Biochemist: A tryptophan on a beta strand marks this site on stringent starvation protein B from Tardiphaga, our target for a 70-residue minibinder.

The target sequence is: MTPSLPRDLRTLAAAMMMLAALTSHAAAQQPCTTDPLAQYAEVRFTLADVARRGLRGRHYYEITFRTSFDGVIVPDAQRAKYPEEMTFVLQHQFERLNVTADRFSVNLWFKGIKSRVTVPFNAVTYFVDPSVNDRREFDVGTPARACDRPQSG

The starting binder is: MAKFKRVEVEIDEEKAKKYGPDKLIVFFSYEYEGTPIFGDLLVSKEKYEKHKDNIKEIIANGDYDKLLDD

Predicted complex (target, then binder):
């Protein structure tokens, strides 16, 4: 059976548009992986290094996350006031930073009141190190694609 | 529409003592494009005095680097 013309043209155009879209979108999206947190690997490594060595004088991080995402622990007053998103500026005033494969916990101050905060990495929407102009944005609503099988190329 | 809203800044010298006598903790909160931003900075008293008249604007613009020591 010969393919119809509209289907063949749409297939070729879709492939070319999907390639262009994938190329453009690849700047904002991680490749497939067996680890659904792979897109956060550099954030996890960075925070683990901070936990061991501390921040140096001029470095600070801006971390934005979905406040209501499952596993996020912030004070009730802050969660009630800001249920959608929050940003921390992490500089010197933190302690007991603990980093695991899937989350971090840290003592932070909210208007001078110390609180233990827990943020799963897959709740993080934005991670910035302005000292080296490094900005990372994450799509929390789209889970990392699991790899089907190894592909050539 | 304004880029930032309800900028609050509080200064704490006592919490800064462990970092030295010339230090302050600057606690802040504001909203930027609908997202609340919380933080604190370790700031020398010299930097604070230099910038205190504009400190809310500096913080709300995300220009925290102006307040940090070299």
């Amino acid at each position: 059976m010969t393919p119809s013309l509209p289907r063949d043209l749409r297939t070729l155009a879709a492939a070319m548009m999907m390639l262009a879209a994938l190329t453009s979108h690849a700047a904002a999206q991680q490749p497939c992986t067996t680890d659904p947190l792979a897109q956060y690997a550099e954030v996890r490594f960075t925070l683990a290094d901070v936990a061991r060595r501390g921040l140096r004088g001029r470095h600070y991080y801006e971390i934005t996350f979905r406040t209501s995402f499952d596993g996020v622990i912030v004070p009730d007053a802050q969660r009630a006031k800001y249920p959608e998103e929050m940003t921390f500026v992490l500089q010197h005033q933190f302690e007991r930073l603990n980093v695991t494969a899937d989350r971090f916990s840290v003592n932070l101050w909210f208007k001078g009141i110390k609180s233990r905060v827990t943020v799963p990495f897959n709740a993080v929407t934005y991670f910035v190190d302005p000292s080296v102009n490094d900005r990372r944005e994450f799509d929390v609503g789209t889970p990392a694609r699991a790899c089907d099988r190894p592909q050539s190329g | 529409m304004a880029k930032f809203k309800r900028v609050e800044v509080e200064i704490d010298e006592e919490k800064a003592k462990k970092y030295g006598p010339d230090k302050l903790i600057v606690f802040f909160s504001y909203e930027y494009e609908g997202t609340p931003i919380f933080g604190d900075l370790l700031v020398s008293k010299e930097k604070y005095e230099k910038h205190k008249d504009n400190i809310k604007e500096i913080i709300a613009n995300g220009d925290y680097d102006k307040l940090l020591d070299d």

What kind of evidence do we have?

Structural biologist: The structures and the outcomes, judged at the interface, are all computed rather than measured. Each round is compared with the parent sequence, the best design up to that point.

Biochemist: We begin with F38L. The binder's Phe38 lies against the target's Gln78, Tyr82, Met86, Phe88 and Phe110, and pairs its backbone with Thr87 and Val89. What happens?

Structural biologist: The variant is far less likely to bind, by the model, and cannot be placed reliably on the target. Leucine probably cannot fill this largely aromatic pocket as a flat ring does.

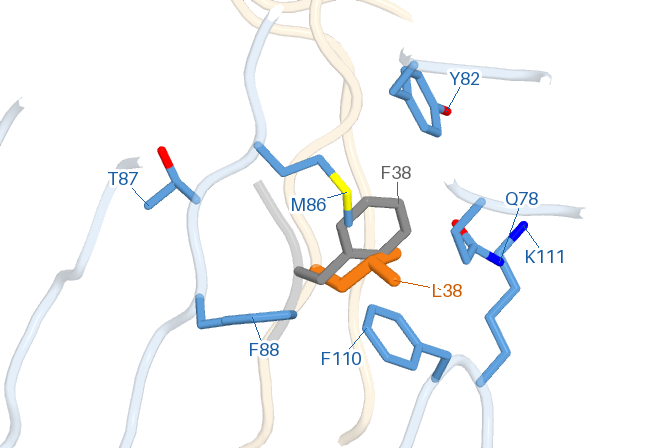
F38L is overlaid on the parent's pose near Tyr82, Phe88 and Phe110, with the old side chain gray, the new one orange and target residues blue. In every panel, a dashed line is a polar contact in that particular model; the discussion ignores those that don't recur across predictions.

Biochemist: What about E10S? Glu10, on the binder's first strand, only grazes the target's Lys111.

Structural biologist: The prediction is essentially unchanged, so Glu10 stays. Serine makes no lasting contact, suggesting that this position contributes little.

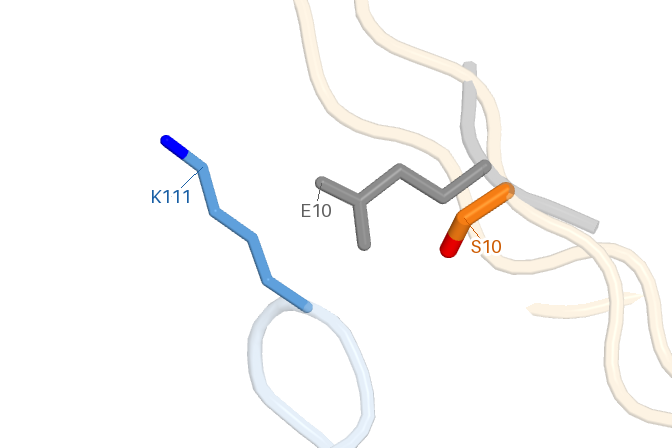
E10S is shown beside the target's Lys111.

Biochemist: And D65L? The binder's Asp65, in a loop, forms a salt bridge with the target's Arg58.

Structural biologist: The modelled interface improves, and Leu65 joins the parent sequence. It rests against the target's Arg58, Tyr60 and Ser131, with a backbone hydrogen bond to Arg58. Covering the ring and the arginine's hydrocarbon stem may be worth more than the charge pair.

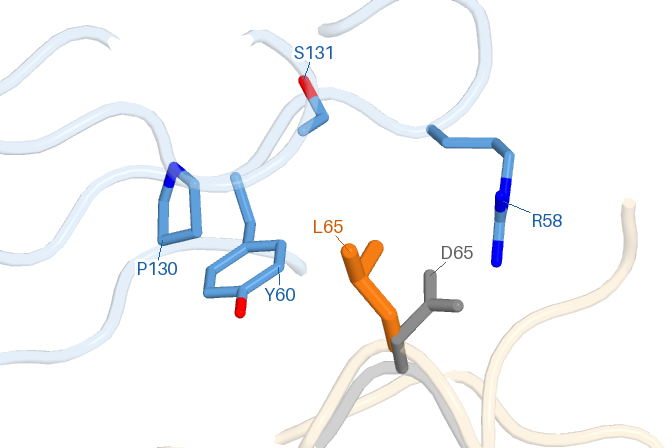
D65L is shown with the target's Arg58, Tyr60, Pro130 and Ser131.

Biochemist: G39E+D40A alters the binder's third strand. Both old residues brush the target's Val89, and Asp40 also skims Gln91.

Structural biologist: That is a large predicted loss, with no dependable placement. Glutamate may crowd the paired strands where glycine fits, but the two edits cannot be separated.

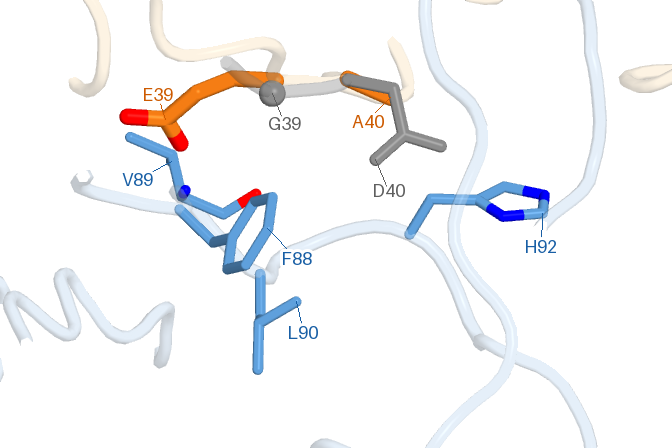
G39E+D40A is overlaid near the target's Phe88, Val89 and His92.

Biochemist: On the same strand, Ile37 leans on the target's Thr87. How does I37Y fare?

Structural biologist: It comes out behind in the prediction. Tyrosine still touches Thr87 and adds packing and a hydrogen bond with the target's Arg7, while the binder's Arg6 nears the target's like-charged Lys81. These contacts do not clearly explain the result.

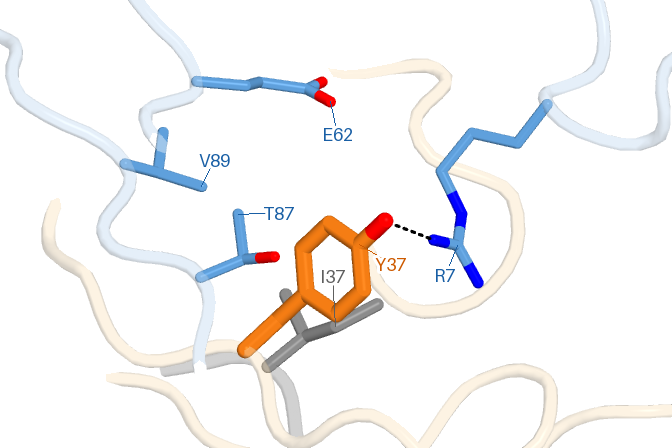
I37Y is shown with the target's Arg7 and Thr87.

Biochemist: Next is P36G. The binder's Pro36 sits against the target's Tyr82 and Met86 and pairs its backbone with Thr87.

Structural biologist: The modelled interaction gets stronger, and Gly36 is carried forward. Its backbone pairs with the target's Glu85 as well as Thr87. Unlike proline, glycine has an amide hydrogen to donate, which probably extends the strand pairing. That seems to outweigh losing the binder's Glu31 hydrogen bond to Tyr82 and its Asp70 salt bridge.

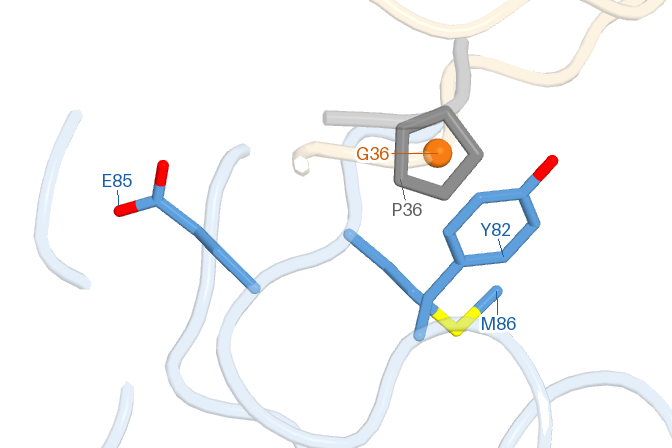
P36G is shown with the target's Tyr82, Glu85 and Met86.

Biochemist: What of E8K+F38S+L42M? The binder's Glu8 forms a salt bridge with the target's Lys111, Phe38 occupies its pocket, and Leu42 touches the target's His92, with a backbone hydrogen bond to Gln91.

Structural biologist: The variant falls far behind in the prediction and finds no convincing position. Losing the Phe38 ring could suffice, given F38L, although placing lysine beside Lys111 may also hurt.

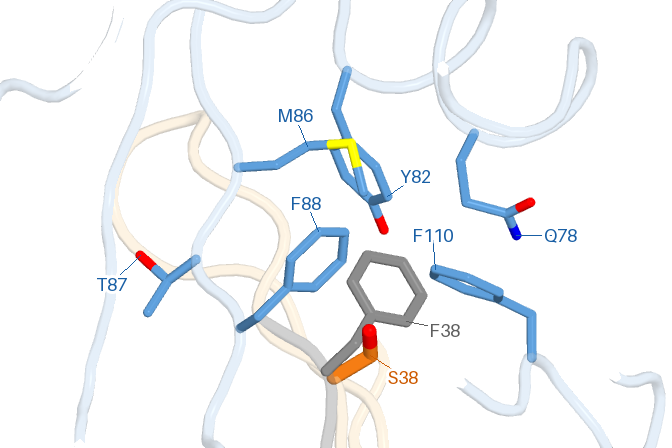
F38S is overlaid near the target's Tyr82, Met86 and Phe110.

Biochemist: Then comes G36P+I37V+L65S. The binder's Gly36 pairs with the target's Glu85 and Thr87, Ile37 touches Thr87, and Leu65 covers Arg58 and Tyr60.

Structural biologist: The modelled interface deteriorates. Valine keeps the Thr87 contact, but proline gives up the Glu85 backbone bond, and serine retains only the backbone bond to Arg58. Earlier rounds point to positions 36 and 65 as the likely causes.

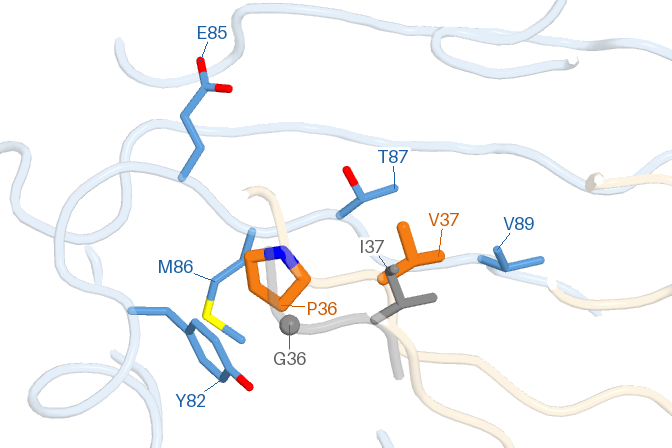
G36P+I37V is shown with the target's Glu85, Met86 and Thr87.

Biochemist: And K15Q+D40N? Lys15, in the binder's first helix, has no stable target contact. Asp40 lies against the target's Gln93 and hydrogen-bonds to its backbone.

Structural biologist: This is a predicted gain, and both edits enter the parent sequence. Gln15 hydrogen-bonds to the target's Gln93 and Trp109 and rests on the tryptophan. Asn40 touches both and bonds to the Trp109 backbone, while the binder's Tyr19 gains a bond to the target's His92 backbone. Neutral amides both donate and accept hydrogen bonds, which may suit this patch, though neither edit can be credited alone.

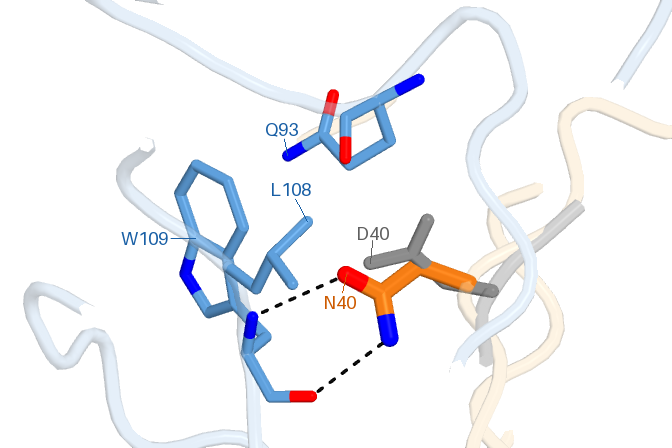
D40N is shown with the target's Gln93, Leu108 and Trp109.

Biochemist: What does I37V do alone, where the binder's isoleucine meets the target's Thr87?

Structural biologist: It comes out level in the prediction, and Ile37 stays. Valine preserves the contact, so either beta-branched residue seems adequate.

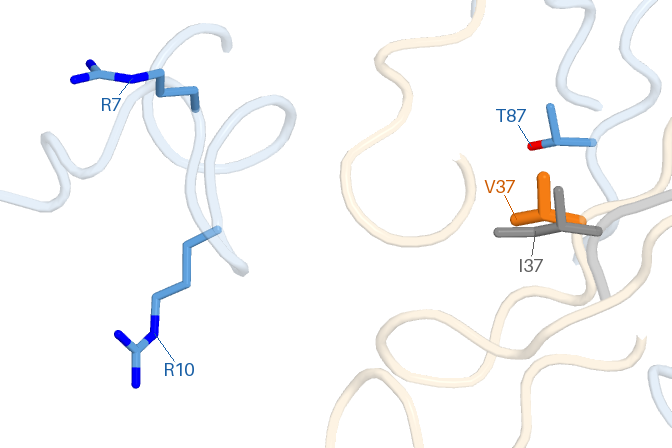
I37V is shown with the target's Arg7, Arg10 and Thr87.

Biochemist: And K47T? Lys47, in the binder's second helix, has no regular partner on the target.

Structural biologist: The modelled interaction holds steady, and the edit is not kept. Threonine likewise stays clear of the target.

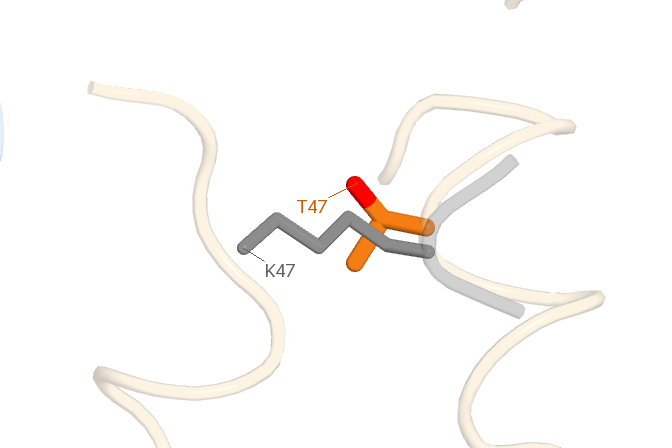
K47T is shown with no target residue near enough to draw.

Biochemist: N40L changes the binder asparagine that touches the target's Gln93 and Trp109 and bonds to the latter's backbone. What follows?

Structural biologist: The modelled interaction gets much weaker. Leucine still touches Trp109, but its side chain cannot hydrogen-bond. The binder's Gln15 also loses its bonds to Gln93 and Trp109, and Tyr19 its bond to His92, so Asn40 appears to organize a polar network.

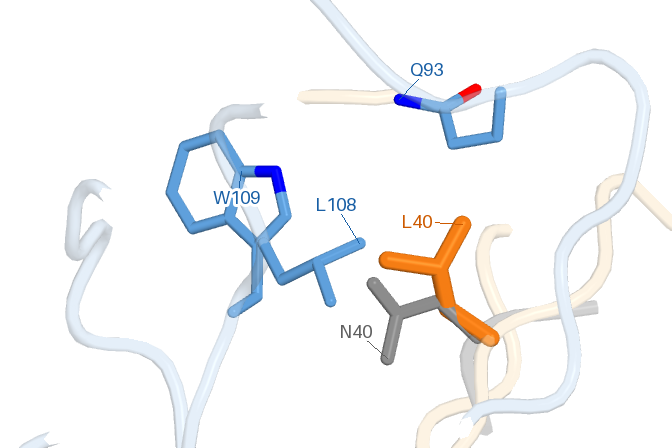
N40L is shown with the target's Gln93, Leu108 and Trp109.

Biochemist: Consider F27S+N40I+D70W. The binder's Phe27 rests on the target's Trp109, Asn40 spans Gln93 and Trp109, and Asp70 just reaches Arg58.

Structural biologist: The predicted loss is large. Serine lets go of Trp109, and isoleucine keeps the packing while the surrounding hydrogen bonds thin out. The new tryptophan meets the target's Gly57 and Arg58. Damage around Trp109 is the likely cause, though each edit's share is unknown.

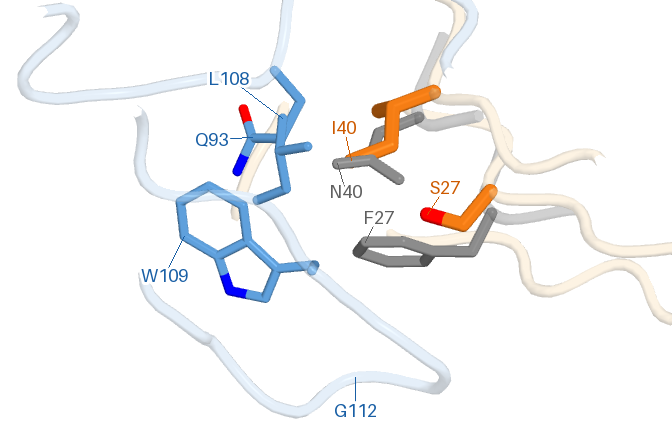
F27S+N40I is shown with the target's Gln93, Trp109 and Gly112.

Biochemist: How about Y32E+G36P? Tyr32, on the binder's second strand, makes no persistent contact, while Gly36 pairs with the target's Glu85 and Thr87.

Structural biologist: The variant is less likely to bind, by the model. Glu32 finds no partner, and proline regains packing against the target's Tyr82 and Met86 but forfeits the Glu85 backbone bond. That again suggests strand pairing matters more here.

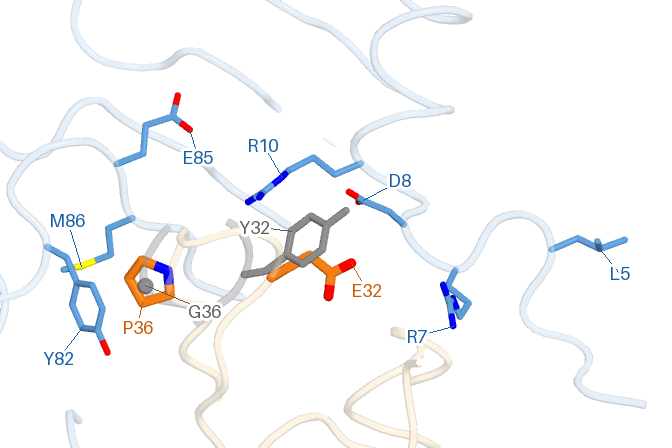
Y32E+G36P is shown with the target's Arg7, Tyr82, Glu85 and Met86.

Biochemist: Next is F4Y+Y32R+L68F. The binder's Phe4 and Tyr32 have no settled contacts, and its loop residue Leu68 touches the target's Tyr60 and Gln91.

Structural biologist: It comes out ahead in the prediction, and all three edits are kept. Phe68 holds those contacts and adds the target's Arg58, while Tyr4 and Arg32 remain unengaged. The broader ring plausibly covers this patch better, but no round isolates it.

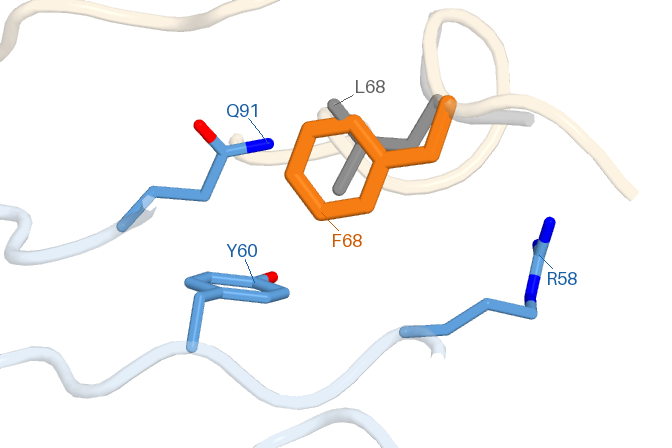
L68F is shown with the target's Arg58, Tyr60 and Gln91.

Biochemist: And I25H+E31M+N40L? The binder's Ile25 meets the target's Gln93, Glu31 meets Tyr82, and Asn40 engages Gln93 and Trp109.

Structural biologist: Binding becomes far less likely, by the model, with no trustworthy arrangement of the complex. N40L is damaging alone, so this says little about the other edits.

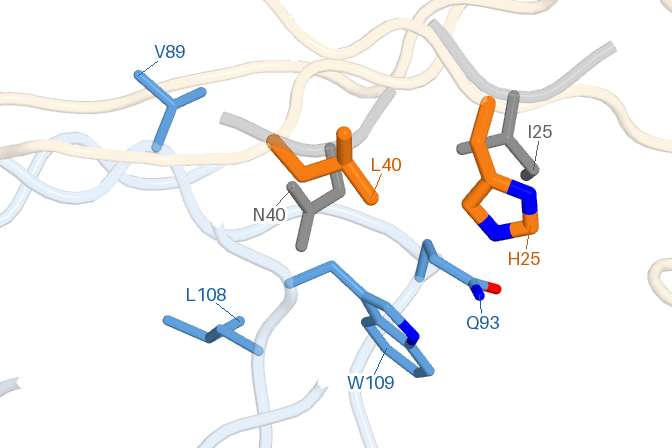
I25H+N40L is overlaid near the target's Val89, Gln93 and Trp109.

Biochemist: Leu41, on the binder's third strand, lies against the target's Gln91. What does L41S do?

Structural biologist: The modelled interface deteriorates sharply. Serine only skims the target's Gln91 and His92, and the binder's neighboring Asn40 loses its hold on Trp109. Leucine's bulk probably keeps this stretch of strand seated.

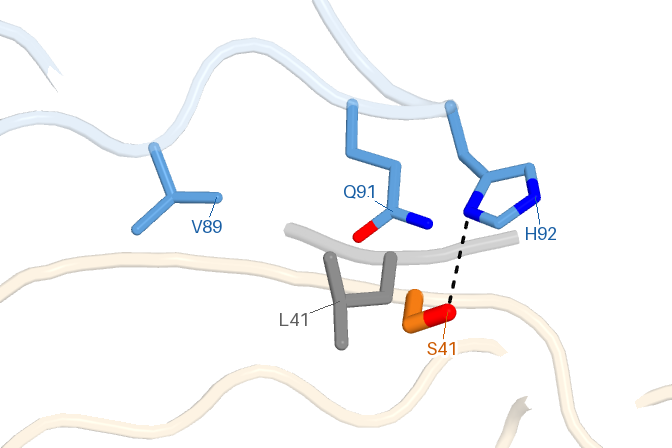
L41S is shown with the target's Val89, Gln91 and His92.

Biochemist: And L42F? The binder's Leu42 touches the target's His92 and makes a backbone hydrogen bond to Gln91.

Structural biologist: That gives a predicted loss. Phenylalanine keeps both contacts and reaches the target's Gln93, but the binder's Gln15 and Tyr19 lose their bonds to Gln93, and Tyr19 its bond to His92. The ring may crowd the polar network.

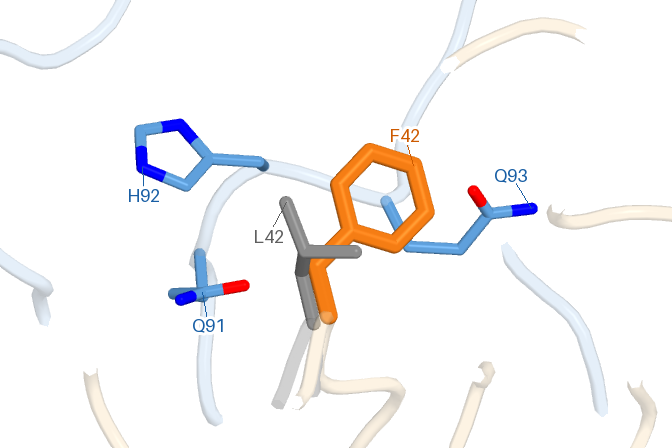
L42F is shown with the target's Gln91, His92 and Gln93.

Biochemist: What about K18M+Y64N? The binder's helical Lys18 grazes the target's Gln93 and Glu95, and its loop residue Tyr64 lies against Tyr60 and Val89.

Structural biologist: The modelled interaction gets far weaker. Met18 has no lasting contact, and Asn64 keeps only Tyr60. The binder's Gln15 and Asn40 also stop packing against the target's Trp109, and Asp69 loses its backbone bond to Arg58. Removing the aromatic ring is a plausible cause, although K18M may contribute.

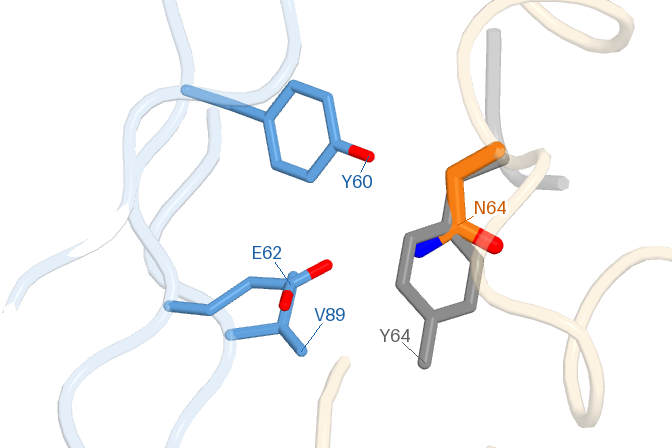
Y64N is shown with the target's Tyr60, Glu62 and Val89.

Biochemist: Which design is best overall?

Structural biologist: The one carrying F4Y+K15Q+Y32R+P36G+D40N+D65L+L68F. It comes out far ahead of the start in the prediction, with a confidently modelled interface.

Its sequence is: MAKYKRVEVEIDEEQAKKYGPDKLIVFFSYEREGTGIFGNLLVSKEKYEKHKDNIKEIIANGDYLKLFDD

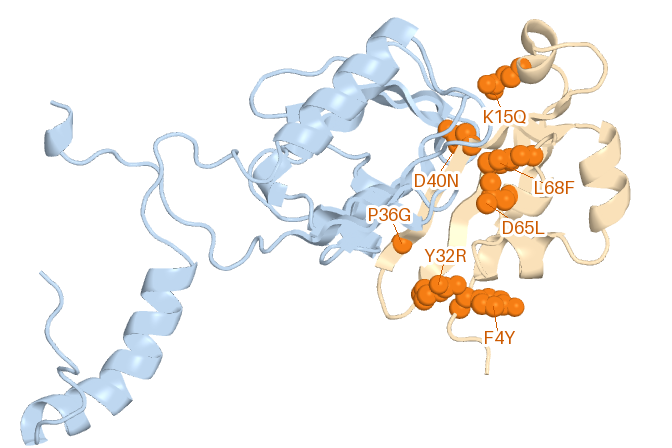
The final complex shows the target in pale blue and the binder in pale orange, with side chains that differ from the start as orange spheres.

Biochemist: So what does this target want from a binder?

Structural biologist: The predictions favor a binder strand that pairs with the target from Glu85 to Gln91. Along it, they prefer glycine to proline at 36, isoleucine or valine at 37, phenylalanine in the pocket at 38, and leucines at 41 and 42.

Around the target's Gln93 and Trp109, they favor hydrogen bonding from the binder's Gln15, Tyr19 and Asn40, with Ile25 and Phe27 packed alongside. Over the target's Arg58 and Tyr60, they favor large hydrophobic or aromatic side chains, supplied by the binder's Tyr64, Leu65 and Phe68.

They disfavor shrinking binder positions 38 or 41, putting aromatic rings at 37 or 42, and replacing the amide at 40 with a hydrophobic side chain.